# Minibinder mutations against Ostreococcus uL30m

The target is large ribosomal subunit protein uL30m from Ostreococcus.

Target sequence: MSHLLVTLRRGTAGKPKTILQTLSALGLRKTRDARIVPNDAGARGKLNQVKHLVSVETLEDAERRVEALAKKRALRTPIVSEH

Starting binder: SVEDEFDEAYDEAELVLLRLYKVLIEKENAREERRAQRKFRRIGRKGARARGRRRRRRLIRELRELKYEMEQLMARLERQ

Predicted complex (target, then binder):
Amino acid sequence: MSHLLVTLRRGTAGKPKTILQTLSALGLRKTRDARIVPNDAGARGKLNQVKHLVSVETLEDAERRVEALAKKRALRTPIVSEH
Amino acid sequence: SVEDEFDEAYDEAELVLLRLYKVLIEKENAREERRAQRKFRRIGRKGARARGRRRRRRLIRELRELKYEMEQLMARLERQ
């Protein structure tokens, strides 16, 4: 079974109660909160309701993204202060 | 810089966390999954609010400690 990494990207101020209830059911309260959810119809239904506020990646895609960032940072030449 | 060092430690810990998720999902260990996720997110939020080099260096240490803890857990689970 595949899993999804869901991250809250936008603030919740001024959103309808239904949107806030869906975010709470997903375990997302503050910007940058993230949860792993199973990729099933129930989870996709909730995510569709809040898709404008969250980013969704498969767990595999999230791993590849972070691995690429870590590799890019490891290739940076250290900068020693000139001053 | 300390900001670059924090970002590096954050990404390294996140990569280990994502790999740990795969193991924990396979083992159906939701408790450890939620615990690791909460610890990582707490450090990230403190990092977003941190001002000053001393506070950021403390958070870098916390990230490295968390990474080590997750690696140890993953190694332990793989021996089962």

All structures and outcomes here are computed predictions, with no binding measurements behind them.

## D7E, Q37D and A48H

In the starting binder, Asp7 forms a salt bridge with target Arg73, Gln37 hydrogen-bonds to target Arg35, and Ala48 grazes target Arg32. Together, the mutations are predicted to be beneficial, and this variant becomes the incumbent.

Glu7 rests against target Arg73 without the salt bridge, Asp37 pairs with target Arg35, and His48 lies against and hydrogen-bonds to target Arg32. Binder Arg41 also gains contact with target Ala34. Closer engagement of the second helix may explain the gain, though no mutation is isolated.

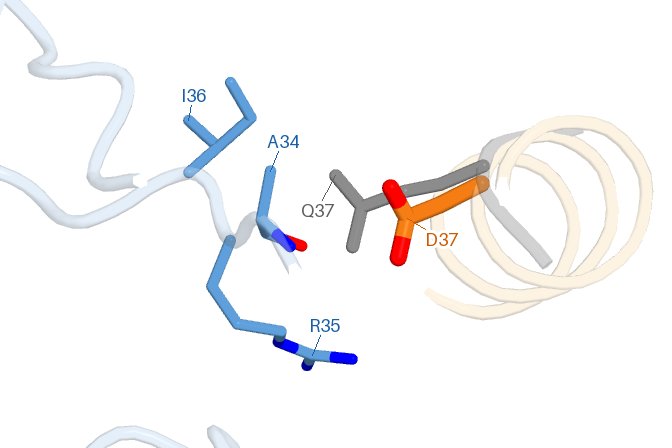
Q37D beside target Ala34, Arg35 and Ile36, with the old side chain gray, the new one orange and target residues blue. Only one of the repeated predictions is pictured each time, with dashes for its possible hydrogen bonds; some don't hold up in repeat predictions, and the text doesn't count them.

## R41M

Binder Arg41 leans on target Ala34 from the second helix. With methionine there, the variant ranks worse and is dropped. Met41 touches both target Asp33 and Ala34, so lost contact does not explain the result.

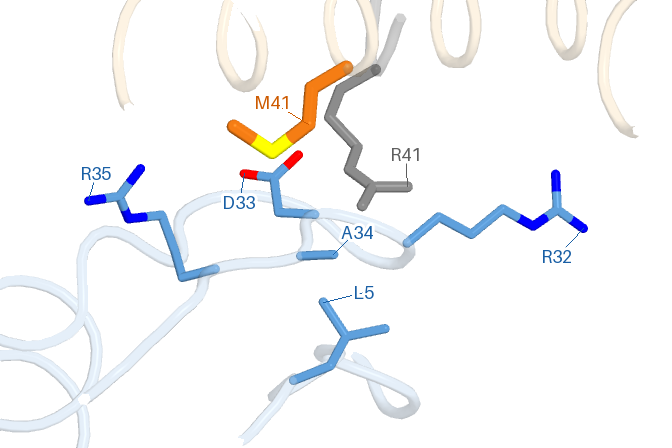
R41M with target Arg32, Asp33 and Ala34.

## L15R, R19G and Y21R

On the binder's first helix, Leu15 touches target Glu67, Arg19 pairs with target Glu63, and Tyr21 lies against target Ile36 and Leu59. The predicted effect is strongly negative, and the incumbent stays. No reliable complex emerges. Lost nonpolar contact, a lost salt bridge and a helix-weakening glycine could all contribute.

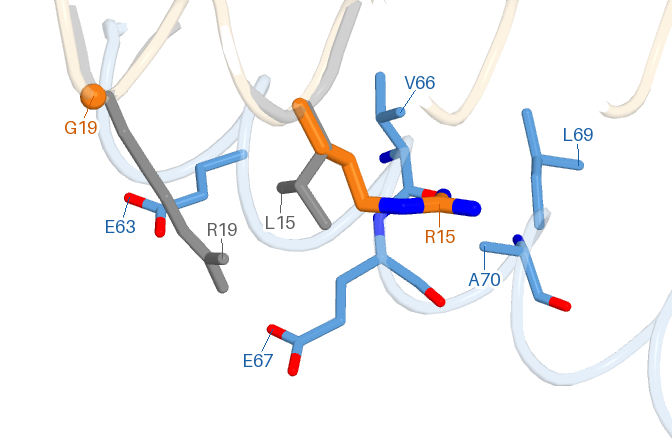
L15R and R19G overlaid on the incumbent's pose, near target Glu63, Val66 and Glu67.

## K22I and R45F

Binder Lys22 forms a salt bridge with target Glu63, while binder Arg45 forms one with target Asp33 despite the nearby positive charge of target Lys30. This pair ranks far worse and is discarded. The binder's placement becomes uncertain, plausibly because both target carboxylates lose a charged partner.

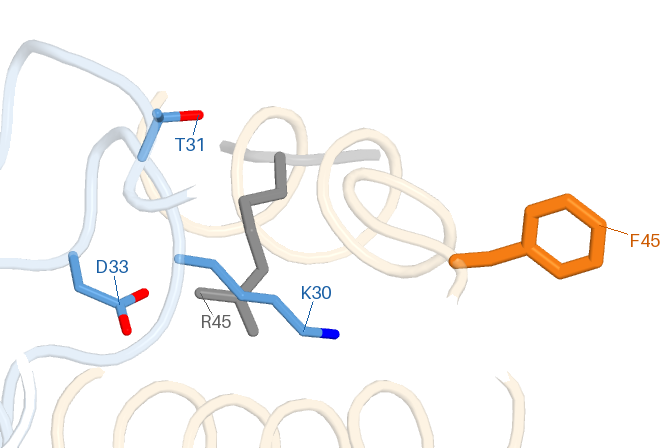
R45F placed on the incumbent's pose, with target Lys30, Thr31 and Asp33.

## L18V, R19E and I25L

Binder Leu18 sits against target Ala62 and Val66, Arg19 pairs with target Glu63, and Ile25 touches target His3. The variant is computed to be highly unfavorable and is not kept. Without a dependable pose, the cause is conjecture: Glu19 would face an acidic surface, and the shorter valine may not reach leucine's partners.

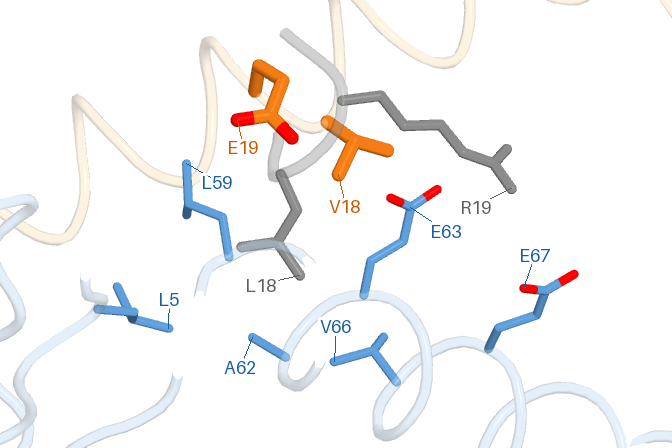
R19E and L18V overlaid on the incumbent's pose, facing target Ala62, Glu63, Val66 and Glu67.

## E8I, D37N and R45D

Binder Glu8 only brushes target Arg73, whereas Asp37 and Arg45 form salt bridges with target Arg35 and Asp33, respectively. The combination is predicted to be strongly deleterious and is dropped. Its binding mode is unresolved. Asparagine removes a complementary charge, and Asp45 may repel target Asp33.

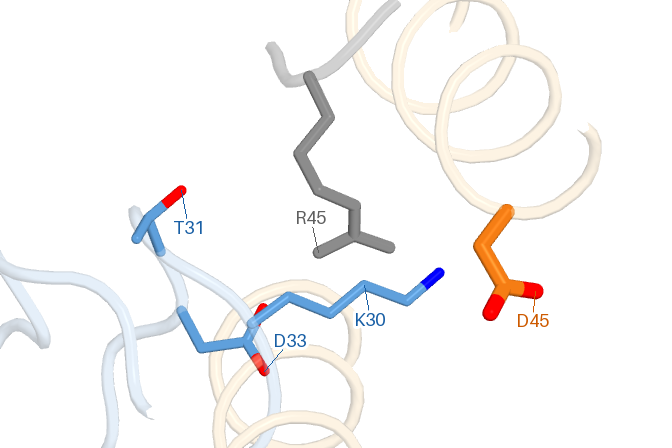
R45D set on the incumbent's pose, beside target Lys30, Thr31 and Asp33.

## D11S and R45K

Binder Asp11 pairs with target Arg73, and binder Arg45 with target Asp33. The variant ranks far worse, leaving the incumbent in place. It cannot be positioned reliably. Serine gives up a salt bridge, and lysine keeps arginine's charge but not its hydrogen-bonding geometry; either could matter.

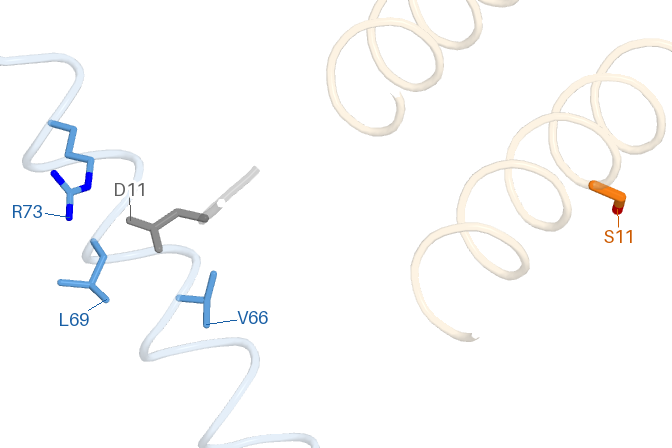
D11S overlaid on the incumbent's pose, with target Val66, Leu69 and Arg73.

## D37E

Binder Asp37 forms a salt bridge with target Arg35. Lengthening it is predicted to be neutral, so aspartate stays. Glu37 keeps the bridge and adds packing against the same arginine, while binder Arg41 loses target Ala34. These changes may cancel.

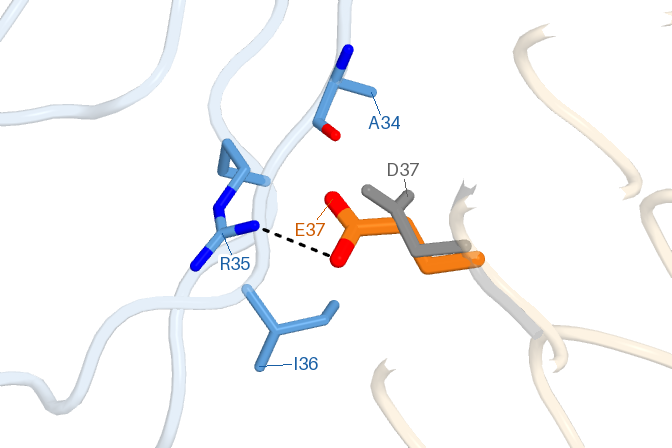
D37E next to target Ala34, Arg35 and Ile36.

## E33V, R45Y and H48M

Binder Glu33 grazes target Ile36, Arg45 pairs with target Asp33, and His48 hydrogen-bonds to target Arg32. The predicted effect is negative, and the variant is set aside.

Val33 makes no lasting contact, Tyr45 rests on target Lys30, and Met48 touches target Arg32 without a hydrogen bond. Binder Tyr21 also loses target Leu59. Packing alone seems a poor substitute for the lost polar interactions.

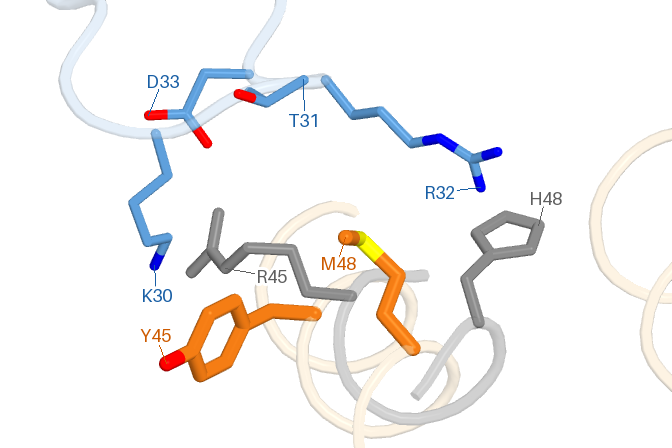
R45Y and H48M with target Lys30, Thr31, Arg32 and Asp33.

## Y21A

The ring of binder Tyr21 lies against target Ile36 and Leu59. Trimming it to alanine is computed to be favorable, giving a new incumbent.

Ala21 hardly reaches either residue, but binder Glu33 and Asp37 now settle against target Ile36, and Asp37 hydrogen-bonds to its backbone. The bulky ring may have kept the second helix from this target strand.

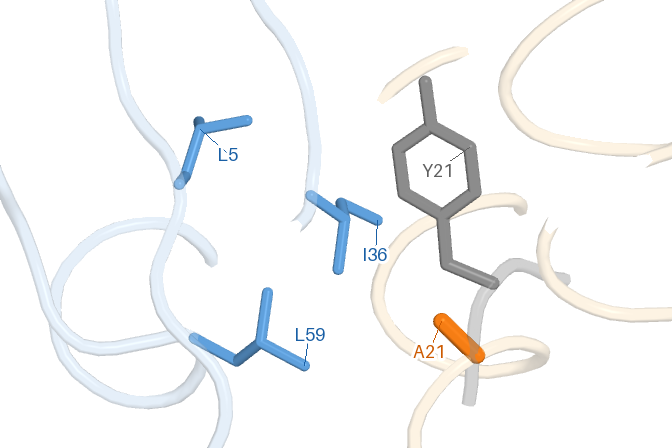
Y21A among target Leu5, Ile36 and Leu59.

## E14R, D37P and R45L

Binder Glu14 touches target Val66, Asp37 hydrogen-bonds to the backbone of target Ile36, and Arg45 now sits near the like charges of target Arg29 and Arg35. The variant ranks far worse and is discarded. No trustworthy pose results. Proline would remove the hydrogen bond and could distort the helix, but the other mutations may share responsibility.

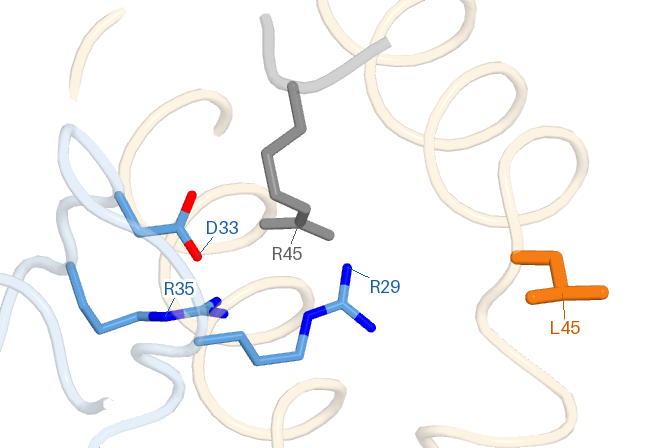
R45L placed on the incumbent's pose, near target Arg29, Asp33 and Arg35.

## D11T and D37H

Binder Asp11 forms a salt bridge with target Arg73, and Asp37 touches target Ile36 and hydrogen-bonds to its backbone. The predicted effect is positive, and both mutations enter the incumbent.

Thr11 hydrogen-bonds to target Arg73 and nestles against target Leu69 and Ala70, while binder Leu15 gains target Val66. His37 stays on target Ile36 without the backbone bond. Threonine's hydroxyl and methyl groups appear to suit this mixed surface, although its contribution cannot be separated from histidine's.

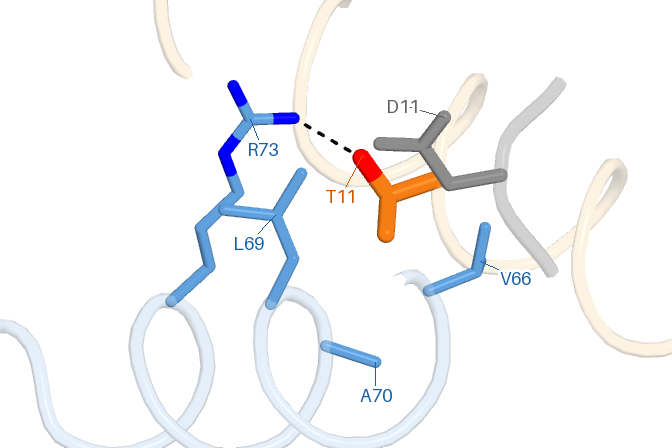
D11T with target Val66, Leu69, Ala70 and Arg73.

## R34E and R35E

Neither Arg34 nor Arg35 of the binder makes sustained contact with the target. Reversing both charges is predicted to be strongly deleterious, and the incumbent stands. The complex becomes ill-defined, which direct contacts do not explain. Altered helix stability or longer-range electrostatics are possibilities.

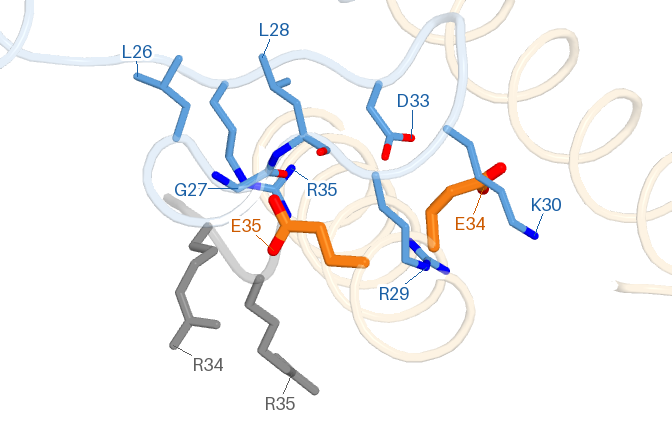
R34E and R35E overlaid on the incumbent's pose, with target Arg29, Lys30, Asp33 and Arg35.

## E8L, L17Y and R64Q

Binder Glu8 skims target Arg73, while binder Leu17 and Arg64 have no regular target partner. The variant ranks about level and is not adopted.

Leu8 lies against target Arg73 and Ala74, Tyr17 grazes target Ile36, and Gln64 remains uninvolved. Binder Glu33 and His37 lose target Ile36, and binder Arg41 loses target Ala34, so gains on the first helix may be offset on the second.

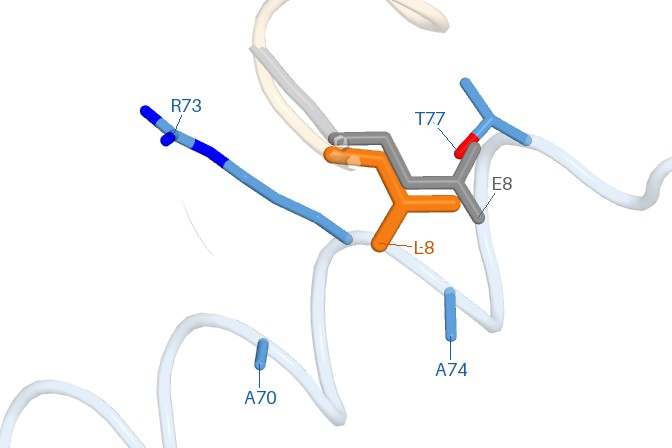
E8L beside target Ala70, Arg73, Ala74 and Thr77.

## R41A

Binder Arg41 rests on target Ala34. Alanine is predicted to be neutral here, and arginine is retained.

Ala41 only brushes target Arg32 and Asp33. Binder Arg45 gains contact with target Lys30 and Thr31, including a hydrogen bond to the latter's backbone, while binder His48 loses its bond to target Arg32. Arg41 thus appears dispensable, so lost charge alone is an unlikely explanation for R41M, which was tried on an earlier incumbent.

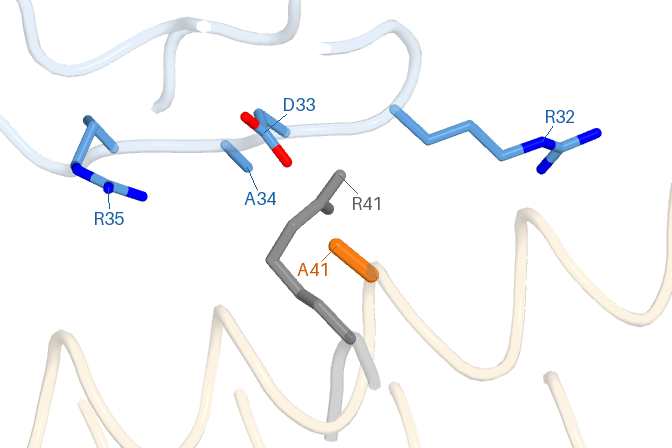
R41A with target Arg32, Asp33, Ala34 and Arg35.

## E8L, E32R and R34E

Binder Glu8 lightly touches target Arg73, and binder Glu32 and Arg34 lack persistent target contacts. This set is computed to be highly unfavorable and is dropped. It yields no credible pose, and the contacts offer no reason. E8L appeared in a neutral variant and R34E in a far worse one, which casts suspicion on R34E without excluding E32R.

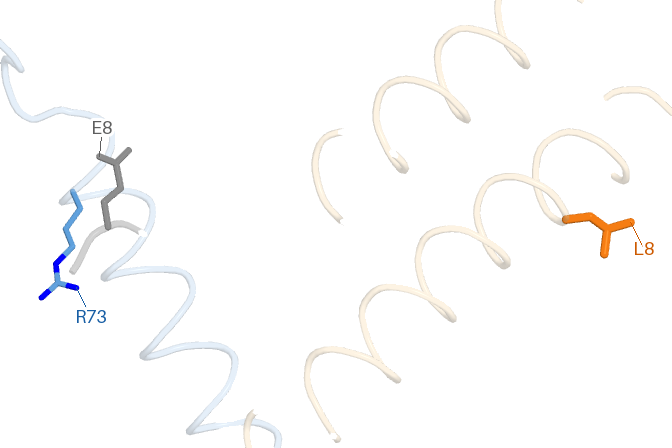
E8L set on the incumbent's pose, next to target Arg73.

## L63F

Binder Leu63 lies on the third helix, outside the interface. Phenylalanine leaves the ranking essentially unchanged and is not kept. It makes no stable target contact either, which probably explains the indifference.

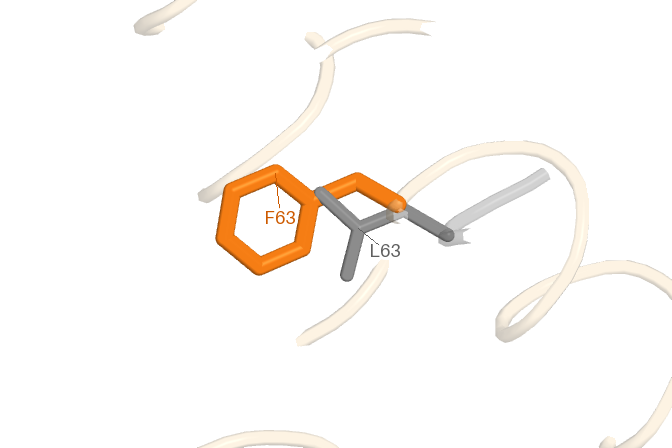
L63F, with no target residue close enough to draw.

## What the predictions favor

The best design is the incumbent established by D11T and D37H. It differs from the start by D7E, D11T, Y21A, Q37H and A48H, ranks far better, and has a confidently predicted interface.

Final binder: SVEDEFEEAYTEAELVLLRLAKVLIEKENAREERRAHRKFRRIGRKGHRARGRRRRRRLIRELRELKYEMEQLMARLERQ

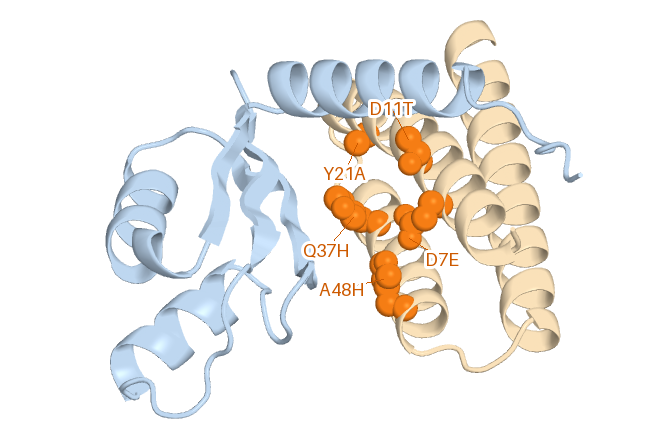
The final complex, with the target pale blue, the binder pale orange and side chains that differ from the start as orange spheres.

On the binder's first helix, the predictions favor nonpolar packing flanked by complementary charges. Glu14, Leu15 and Leu18 gather around target Val66, and Ile25 meets target His3. Positive side chains at 19 and 22 match target Glu63, with Arg19 also reaching target Glu67. An acid at 7 and a threonine at 11 engage target Arg73.

The clearest isolated gain is a small residue at binder position 21, which apparently lets positions 33 and 37 reach target Ile36. Further along the second helix, the favored design has Arg45 paired with target Asp33 and His48 hydrogen-bonded to target Arg32.

The predictions disfavor methionine at binder position 41 and every variant that replaces binder Arg19, Lys22, Arg34 or Arg45. Those four residues, like the introduced glycine and proline, were tested only in combinations, so the cautious course is to keep them and avoid helix-breaking substitutions.